Antibody Fv substitutions against a bacterial DUF5678 domain-containing protein

Target, a bacterial DUF5678 domain-containing protein: MQTMSMSSDFDLTAFAEKAERIYAERYKADFEKLYHGKIVAIEPESGECFLGDSKMAAAISAKKRFPGGVFHFIRVGHQAMYKRR

Starting Fv: VH: EVQLVESGGGLVQPGGSLRLSCVASGLTISSKSMSWVRQAPGKGLEWVSAIRSTGGSTYYSDSVKGRFTISRDSSMNTLYLQMDSLRVEDTAVYFCARAISVYLDGDGGLQELLLYWGQGTLVTVSS VL: QSVVTQPPSVSAAPGQKVTISCSGGSFGSPYYVVSWYQQLPGTAPKLLIYDNDKRPSGIPDRFSGSKSGTSATLDITGLQTGDEADYYCGTWDNKLSTFVFGGGTKLTVL

A model of the two together, with the target as the first chain:
């Protein structure tokens, strides 16, 4: 039997889509008014949100609460990079 | 755009119960952090309770803990405050508010601000 | 419980500047940010300043906030009679998991 890597079962697209949905439902409308240009780190299982002036700053805060966690990053007021144009 | 409308205030005797409602338009309450804030006549603002968007965790001031319960009904887009064992000191105008709760830069302390407010509903606790 | 202290009242003439202070022992920590709320007579409060010094859209720049040491301040310049209101500072207390308002400051424009 082939060994299975637990990391190969992780669906990065589904993870990102869940995080984007949480952001849109809970935060986006108000964050675009208050925090334009900030970086948001979202932990999709909890839905918790961490703001920073940079990706690094948001990640530091997120990792303190979720050591070993995986996060999705959004810049407030900007479209997803791959969907521009 | 965003409107919050409280209702359910009135006159009640000490030891009684009352449930306040806050109906929202222009936002979906079930996905948002929400708070109750009260103001006794001629006095300052006192934060009462909050419910967070994440996990529905609830928080209460010491003055109401064990007597008040915050909740929401997604089908009615309504926030509630169940007030039991009412005291004269609970007499106030009760405001519903849309809260923003986030962890900010650095060591990740939680921050909260009260962005949109309703008009308030008066609760009078008197014999 | 954290105590957040404001002067009970301040006054100044139209066109002048007023400063409203807000003191809290935890304000020396960068993890505590201060917001300010304006309550005009007979109305609900509204957000005036957030994140110590940021203004929401629609708030004129004659309102400004700052935080230094254990104190936060709200400055109002070019006072107008319409600025007569109660002003509250507030912060989230991470140790107690509660929001705390200052006692409020009544601004009178003479």
């Amino acid at each position: 039997m082939q060994t299975m890597s637990m990391s190969s079962d992780f669906d990065l697209t589904a993870f990102a889509e869940k995080a984007e949905r949480i952001y849109a439902e809970r935060y986006k409308a108000d964050f675009e008014k208050l925090y334009h240009g900030k970086i948001v780190a979202i932990e999709p299982e909890s839905g918790e949100c961490f703001l920073g002036d940079s990706k690094m700053a948001a990640a530091i805060s997120a990792k303190k609460r979720f050591p070993g966690g995986v996060f999705h990053f959004i810049r407030v007021g900007h479209q997803a990079m791959y969907k521009r144009r | 755009e965003v409107q919050l409308v409280e209702s359910g205030g009135g006159l009640v005797q000490p030891g009684g119960s009352l449930r306040l409602s806050c109906v929202a338009s222009g936002l979906t309450i079930s996905s948002k952090s929400m708070s109750w804030v009260r103001q006794a006549p001629g006095k300052g603002l006192e934060w009462v309770s909050a419910i967070r968007s994440t996990g529905g965790s609830t928080y209460y001031s010491d003055s109401v803990k064990g007597r008040f319960t915050i909740s929401r009904d997604s089908s009615m887009n309504t926030l509630y405050l169940q007030m039991d064992s009412l005291r004269v000191e609970d007499t106030a105008v009760y405001f519903c508010a849309r809260a923003i709760s986030v962890y900010l830069d650095g060591d990740g302390g939680l921050q909260e601000l009260l962005l949109y407010w309703g008009q308030g509903t008066l609760v009078t606790v008197s014999s | 419980q954290s105590v957040v202290t404001q002067p009970p009242s301040v006054s100044a003439a139209p066109g002048q500047k007023v400063t409203i202070s807000c003191s809290g022992g935890s304000f020396g920590s960068p993890y505590y940010v201060v917001s300010w709320y304006q309550q005009l007579p007979g109305t609900a409060p509204k957000l005036l300043i957030y994140d110590n010094d940021k203004r929401p859209s629609g708030i004129p720049d004659r309102f400004s906030g700052s935080k230094s040491g254990t104190s936060a301040t709200l400055d109002i310049t070019g006072l107008q009679t319409g600025d007569e209101a109660d002003y509250y500072c507030g912060t989230w207390d991470n140790k107690l998991s509660t929001f705390v308002f200052g006692g409020g400051t009544k601004l009178t424009v003479l």

The site combines a strand region (G47 to G52), a helical stretch (E25 to L34) followed by the loop residue Y35, and a second helical stretch (A57 to R65). Binder residues are marked HC or LC for the heavy or light chain and are numbered sequentially along each chain; unmarked residues are the target's. Structures and outcomes here are computed rather than measured, with each substitution's effect inferred from a predicted interface.

The HC L104F/D107E candidate will presumably bind on par with the starting design. HC F104 keeps the contact with L51 and reaches K38, but loses the backbone hydrogen bond to S61. HC E107 leaves K64 and only brushes S61, and HC Y103 loses its backbone bond to C49. Neither substitution is kept.

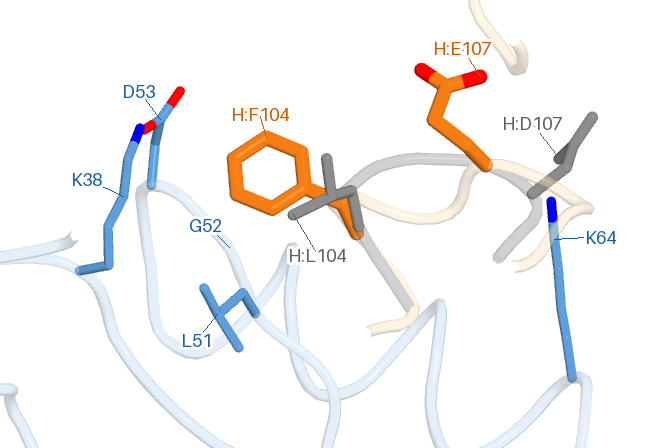
HC L104F/D107E near K38, L51 and K64, with old side chains gray, new ones orange and target residues blue. Here and below, any dashes link polar atoms that lie close in one sampled model; only those that persist from model to model count as bonds in the text.

With HC V102Y on the binder, predicted affinity increases. Valine lies against F31, C49 and L51. Tyrosine keeps all of these and extends to Y35, adding both packing and a hydrogen bond, so its ring probably fills this hydrophobic patch more fully. Nearby, HC I100 shifts from D30 to Y27. This becomes the best design so far.

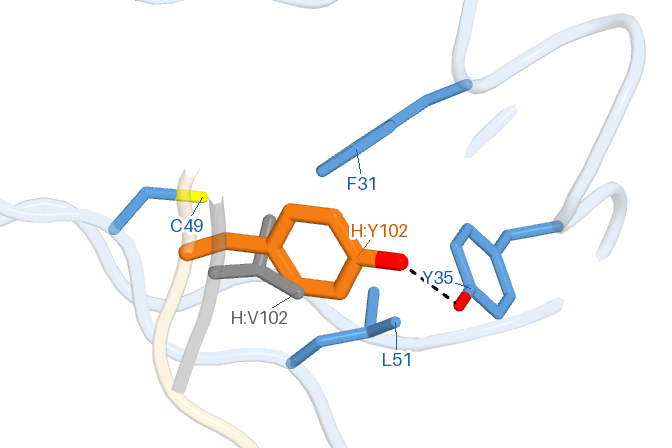
HC V102Y with F31, Y35, C49 and L51.

HC T54A probably makes no real difference to predicted affinity. Alanine lacks the hydroxyl of threonine, and the hydrogen bond to R26 gives way to a faint contact. That bond seems to contribute little, and threonine stays.

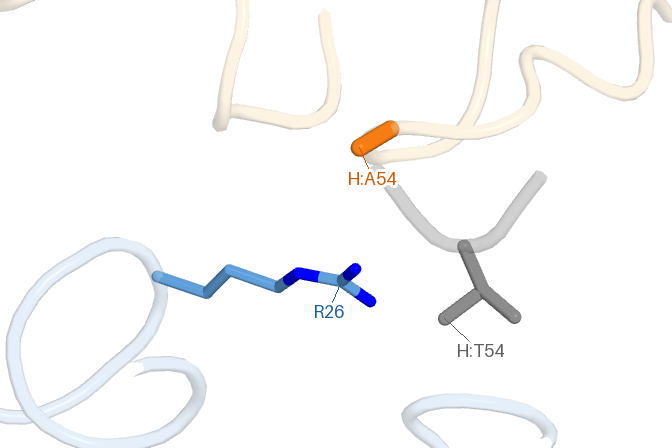
HC T54A beside R26, with the old binder overlaid on the new pose.

Relative to the best design so far, HC S53Q/LC P56L weakens the modelled association. HC Q53 still rests on R26 and adds packing and a hydrogen bond with Y27, while LC position 56 only grazes L34 either way. Other contacts appear too, but the hydrogen bonds from HC L104 to S61 and HC Y116 to D30 disappear. This mixed picture does not clearly explain the decline, and the pair is dropped.

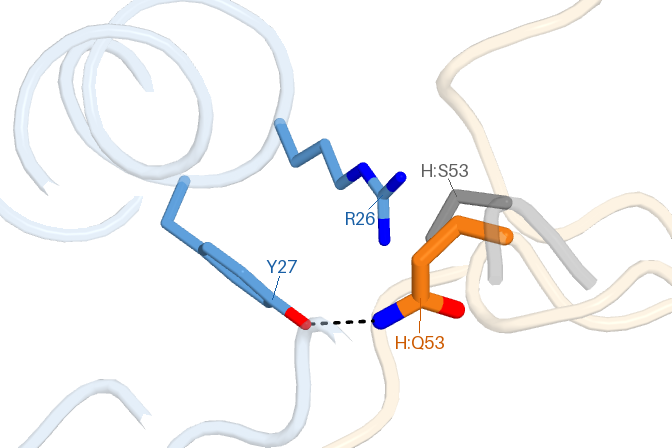
HC S53Q with R26 and Y27.

HC D105G gives a predicted affinity gain. Aspartate lies against G52 and A57, with its negative charge close to that of D53. Glycine gives up the packing but preserves the backbone hydrogen bond with L51, while HC G106 loses its bond to S61. Relief of charge repulsion is a plausible cause, perhaps helped by glycine's backbone freedom. The substitution is carried forward with HC V102Y.

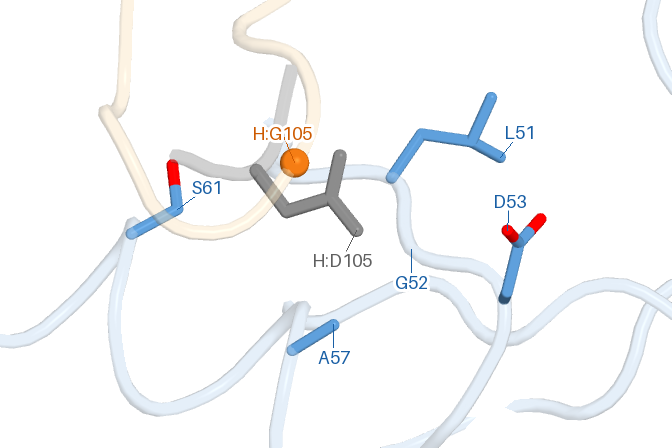
HC D105G with L51, G52, D53, A57 and S61.

Modelled next is HC D107L, which appears to leave binding unaffected. Aspartate forms a salt bridge with K64, whereas leucine hardly reaches it. The bridge may be worth little, as is common where water competes for the charges. Aspartate is retained.

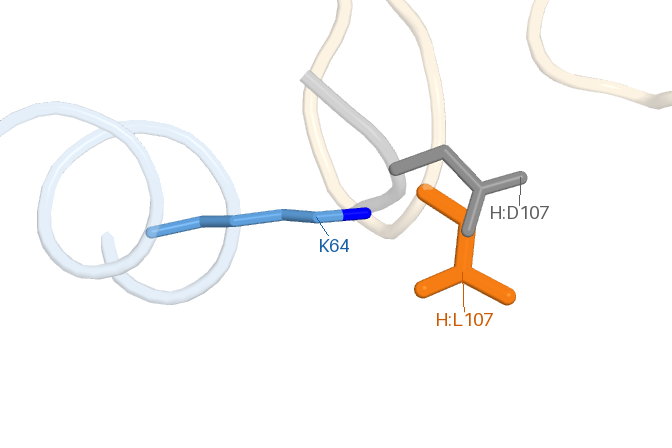
HC D107L beside K64.

The HC K32Y/Y103W candidate is expected to bind more strongly than the best design so far. HC Y32 trades a hydrogen bond to the E25 backbone for packing against R26. HC W103 preserves the backbone pairing with C49 and L51 and the contacts with F50 and R65. It loses tyrosine's hydrogen bond to R65 but forms one to E48. Elsewhere, HC Q111 gains a hydrogen bond to Y35 and HC S31 loosens from E25. The broad indole may cover the strand better, although neither substitution can be credited alone. Both are carried forward.

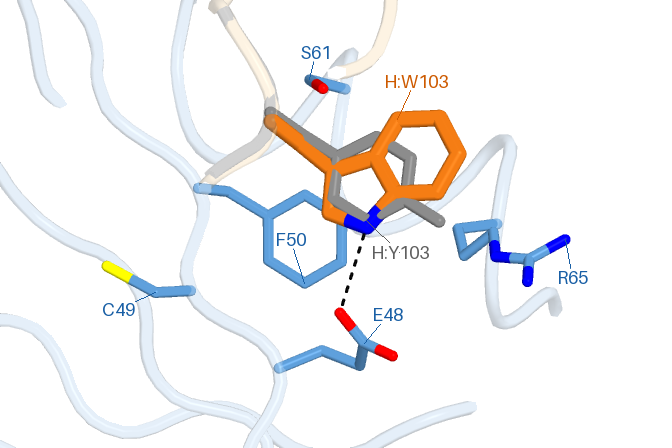
HC Y103W with E48, C49, F50, S61 and R65.

With HC I100Y/Y102I on the binder, predicted affinity falls sharply. Beforehand, HC I100 sits against Y27, D30 and F31, and HC Y102 fills the adjoining patch. The candidate cannot be placed reliably on the target, so its contacts are unknown. Crowding at HC 100 and loss of the ring at HC 102 are both possible causes. The pair is discarded.

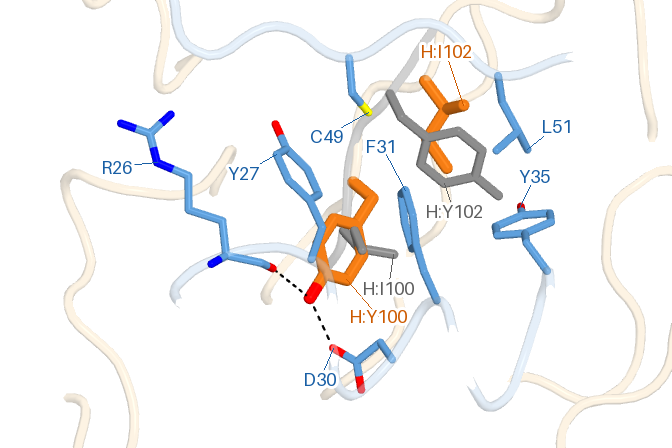
HC I100Y/Y102I with Y27, D30, F31, Y35, C49 and L51.

The prediction for HC S101N/G105D is a probable loss of affinity. HC position 101 only skims Y27 before and after. The restored HC D105 regains its packing and bonds to the D53 backbone, but again puts like charges together. The hydrogen bonds from HC G106 to A57 and HC Q111 to Y35 are lost. This fits the repulsion idea without isolating it, and neither change is kept.

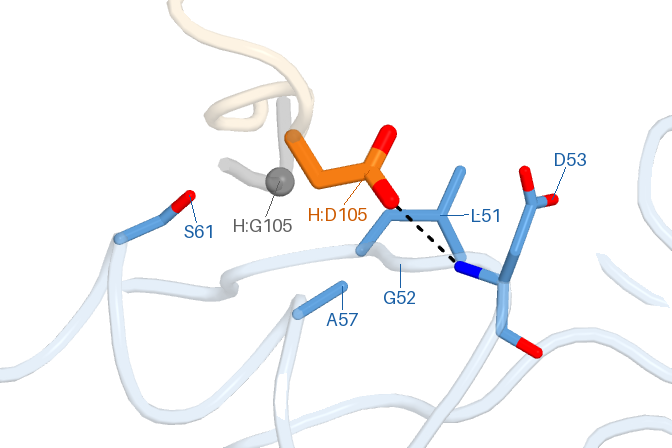
HC G105D with L51, G52, D53, A57 and S61.

Relative to the best design so far, HC I100V/L115I leaves the computed association about the same. The shorter HC V100 holds Y27 and D30 but loses F31, and HC I115 draws back from D30 and L34. These conservative aliphatic changes seem tolerated, but are not adopted.

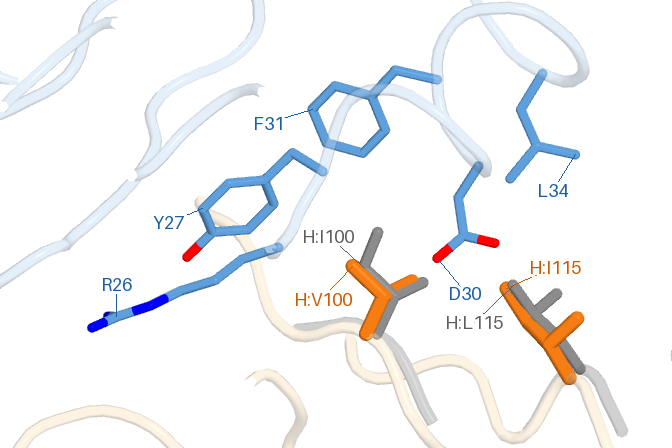
HC I100V/L115I with Y27, D30, F31 and L34.

HC Y116S comes out level in predicted affinity. Tyrosine has only glancing contact with D30 and K33, and serine makes no lasting contact, so there is probably little to lose. Tyrosine stays.

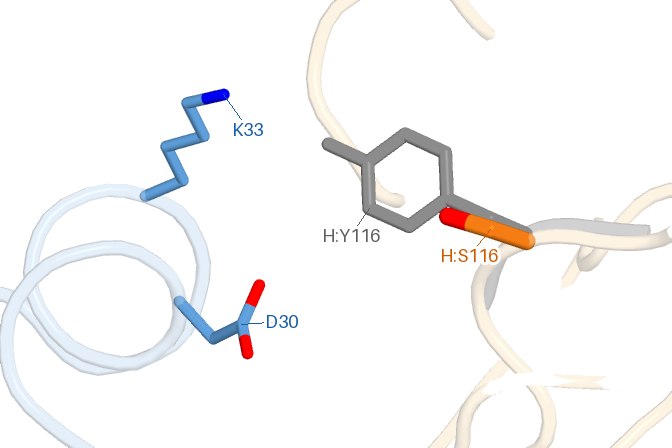
HC Y116S near D30 and K33.

In the model, HC S31Q appears to leave binding unaffected. Serine lies at the fringe of E25 and R26, and the longer glutamine settles against E25. This peripheral contact seems to add little, and the change is not kept.

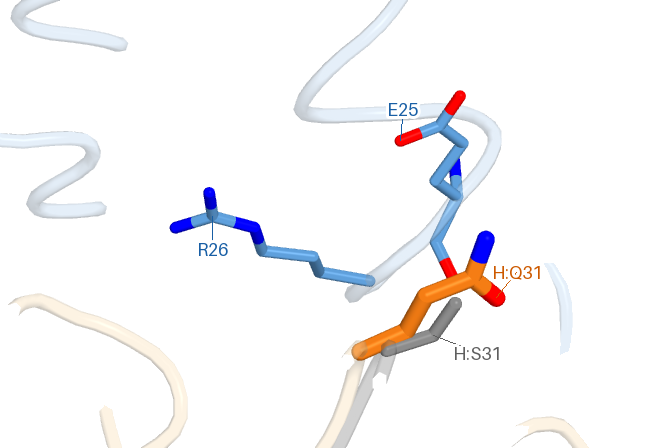
HC S31Q near E25 and R26.

The HC Y102R/G105D candidate is expected to bind more weakly than the best design so far. HC R102 still touches F31 and L51 and hydrogen-bonds to Y35, but no longer packs against Y35 or C49. HC D105 exchanges the backbone bond with L51 for a salt bridge with K64, and neighbouring loop contacts rearrange. A charged side chain may suit the hydrophobic patch poorly, but aspartate at HC 105 could account for the loss by itself. Both are dropped.

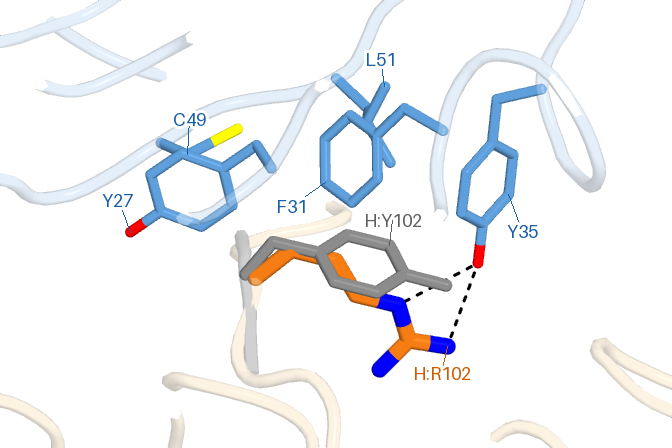
HC Y102R with Y27, F31, Y35, C49 and L51.

With HC D107S/LC Y50W on the binder, computed affinity decreases. HC S107 replaces the K64 salt bridge with a backbone hydrogen bond. LC W50 spreads beyond L34 and Y35 onto K38 and L51, but loses tyrosine's bond to the L34 backbone. Y35 also loses its packing with HC Y102 and its bond with HC Q111. Since the salt bridge looked dispensable earlier, crowding around Y35 is a reasonable but unproven explanation. The pair is set aside.

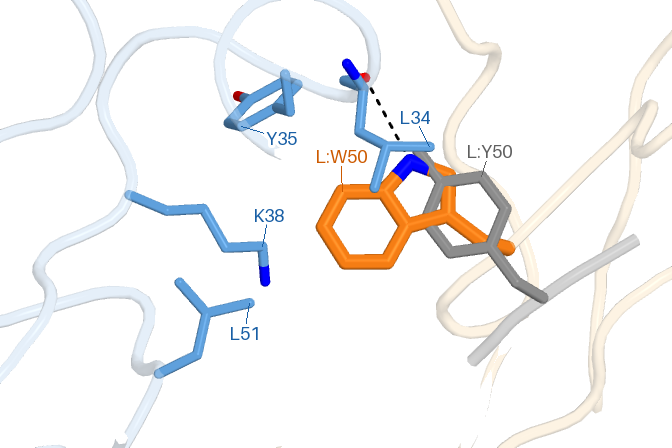
LC Y50W with L34, Y35, K38 and L51.

HC L115I alone probably makes no real difference to predicted affinity. Leucine contacts D30 and L34, whereas isoleucine keeps only D30. This agrees with the earlier paired candidate, and leucine stays.

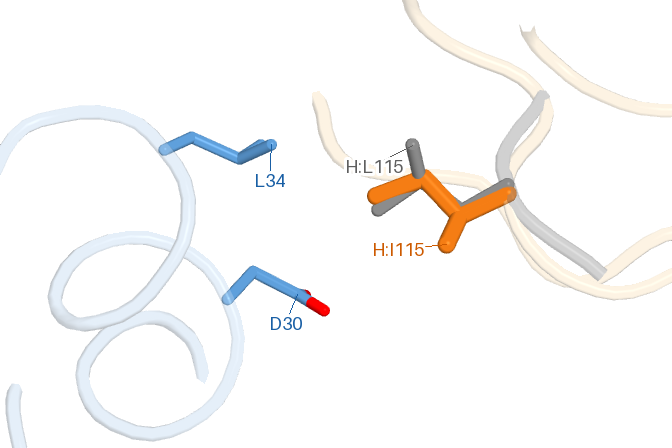
HC L115I with D30 and L34.

Tried again on the best design so far, HC T54A does not appreciably alter the modelled association. The R26 hydrogen bond is lost as before, this time along with the bond from HC Q111 to Y35, suggesting that neither is essential. Threonine is retained.

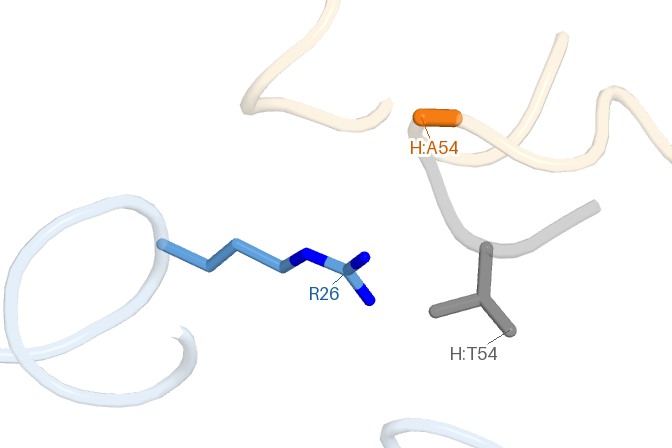
HC T54A and R26, with the old binder superimposed on the new pose.

HC S31T/LC Y50I gives about the same predicted affinity. HC T31 remains at the edge of E25 and R26. LC I50 loses the bond to the L34 backbone but still lies against L34 and Y35. New contacts from LC D51 to Y35 and LC P56 to L34 may compensate, although LC K54 comes near the similarly charged K38. Neither substitution is kept.

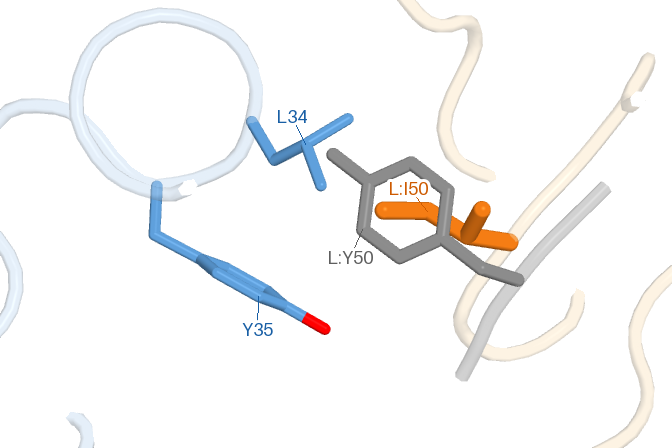
LC Y50I with L34 and Y35.

The best design overall carries HC K32Y/V102Y/Y103W/D105G. It is predicted to bind far better than the starting Fv, and its interface is modelled with confidence.

Final Fv: VH: EVQLVESGGGLVQPGGSLRLSCVASGLTISSYSMSWVRQAPGKGLEWVSAIRSTGGSTYYSDSVKGRFTISRDSSMNTLYLQMDSLRVEDTAVYFCARAISYWLGGDGGLQELLLYWGQGTLVTVSS VL: QSVVTQPPSVSAAPGQKVTISCSGGSFGSPYYVVSWYQQLPGTAPKLLIYDNDKRPSGIPDRFSGSKSGTSATLDITGLQTGDEADYYCGTWDNKLSTFVFGGGTKLTVL

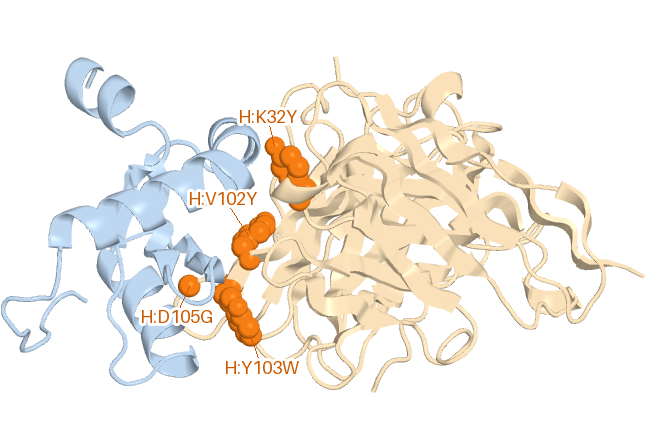
The final complex, with the target pale blue, the binder pale orange and side chains that differ from the start as orange spheres.

Against this target, the predictions favor a third HC hypervariable loop that pairs its backbone with C49 and L51 and presents aromatic side chains around that strand. The clearest preferences are tyrosine at HC 102, against F31, Y35, C49 and L51, and glycine over aspartate at HC 105, near D53. Tryptophan at HC 103, against E48, F50 and R65, and tyrosine at HC 32, against R26, are favored as a pair. Aliphatic residues at HC 100 and HC 115 suit the helix around D30, and tyrosine or isoleucine at LC 50 can cover L34 and Y35.

The changes tried at HC 31, 54 and 116 matter little in the predictions, as does removing the salt bridge from HC 107. The main thing to avoid is aspartate at HC 105. With less certainty, because they come only from paired substitutions, the predictions also argue against replacing the HC 102 ring with isoleucine or arginine, adding bulk at HC 100 or LC 50, and combining HC S53Q with LC P56L.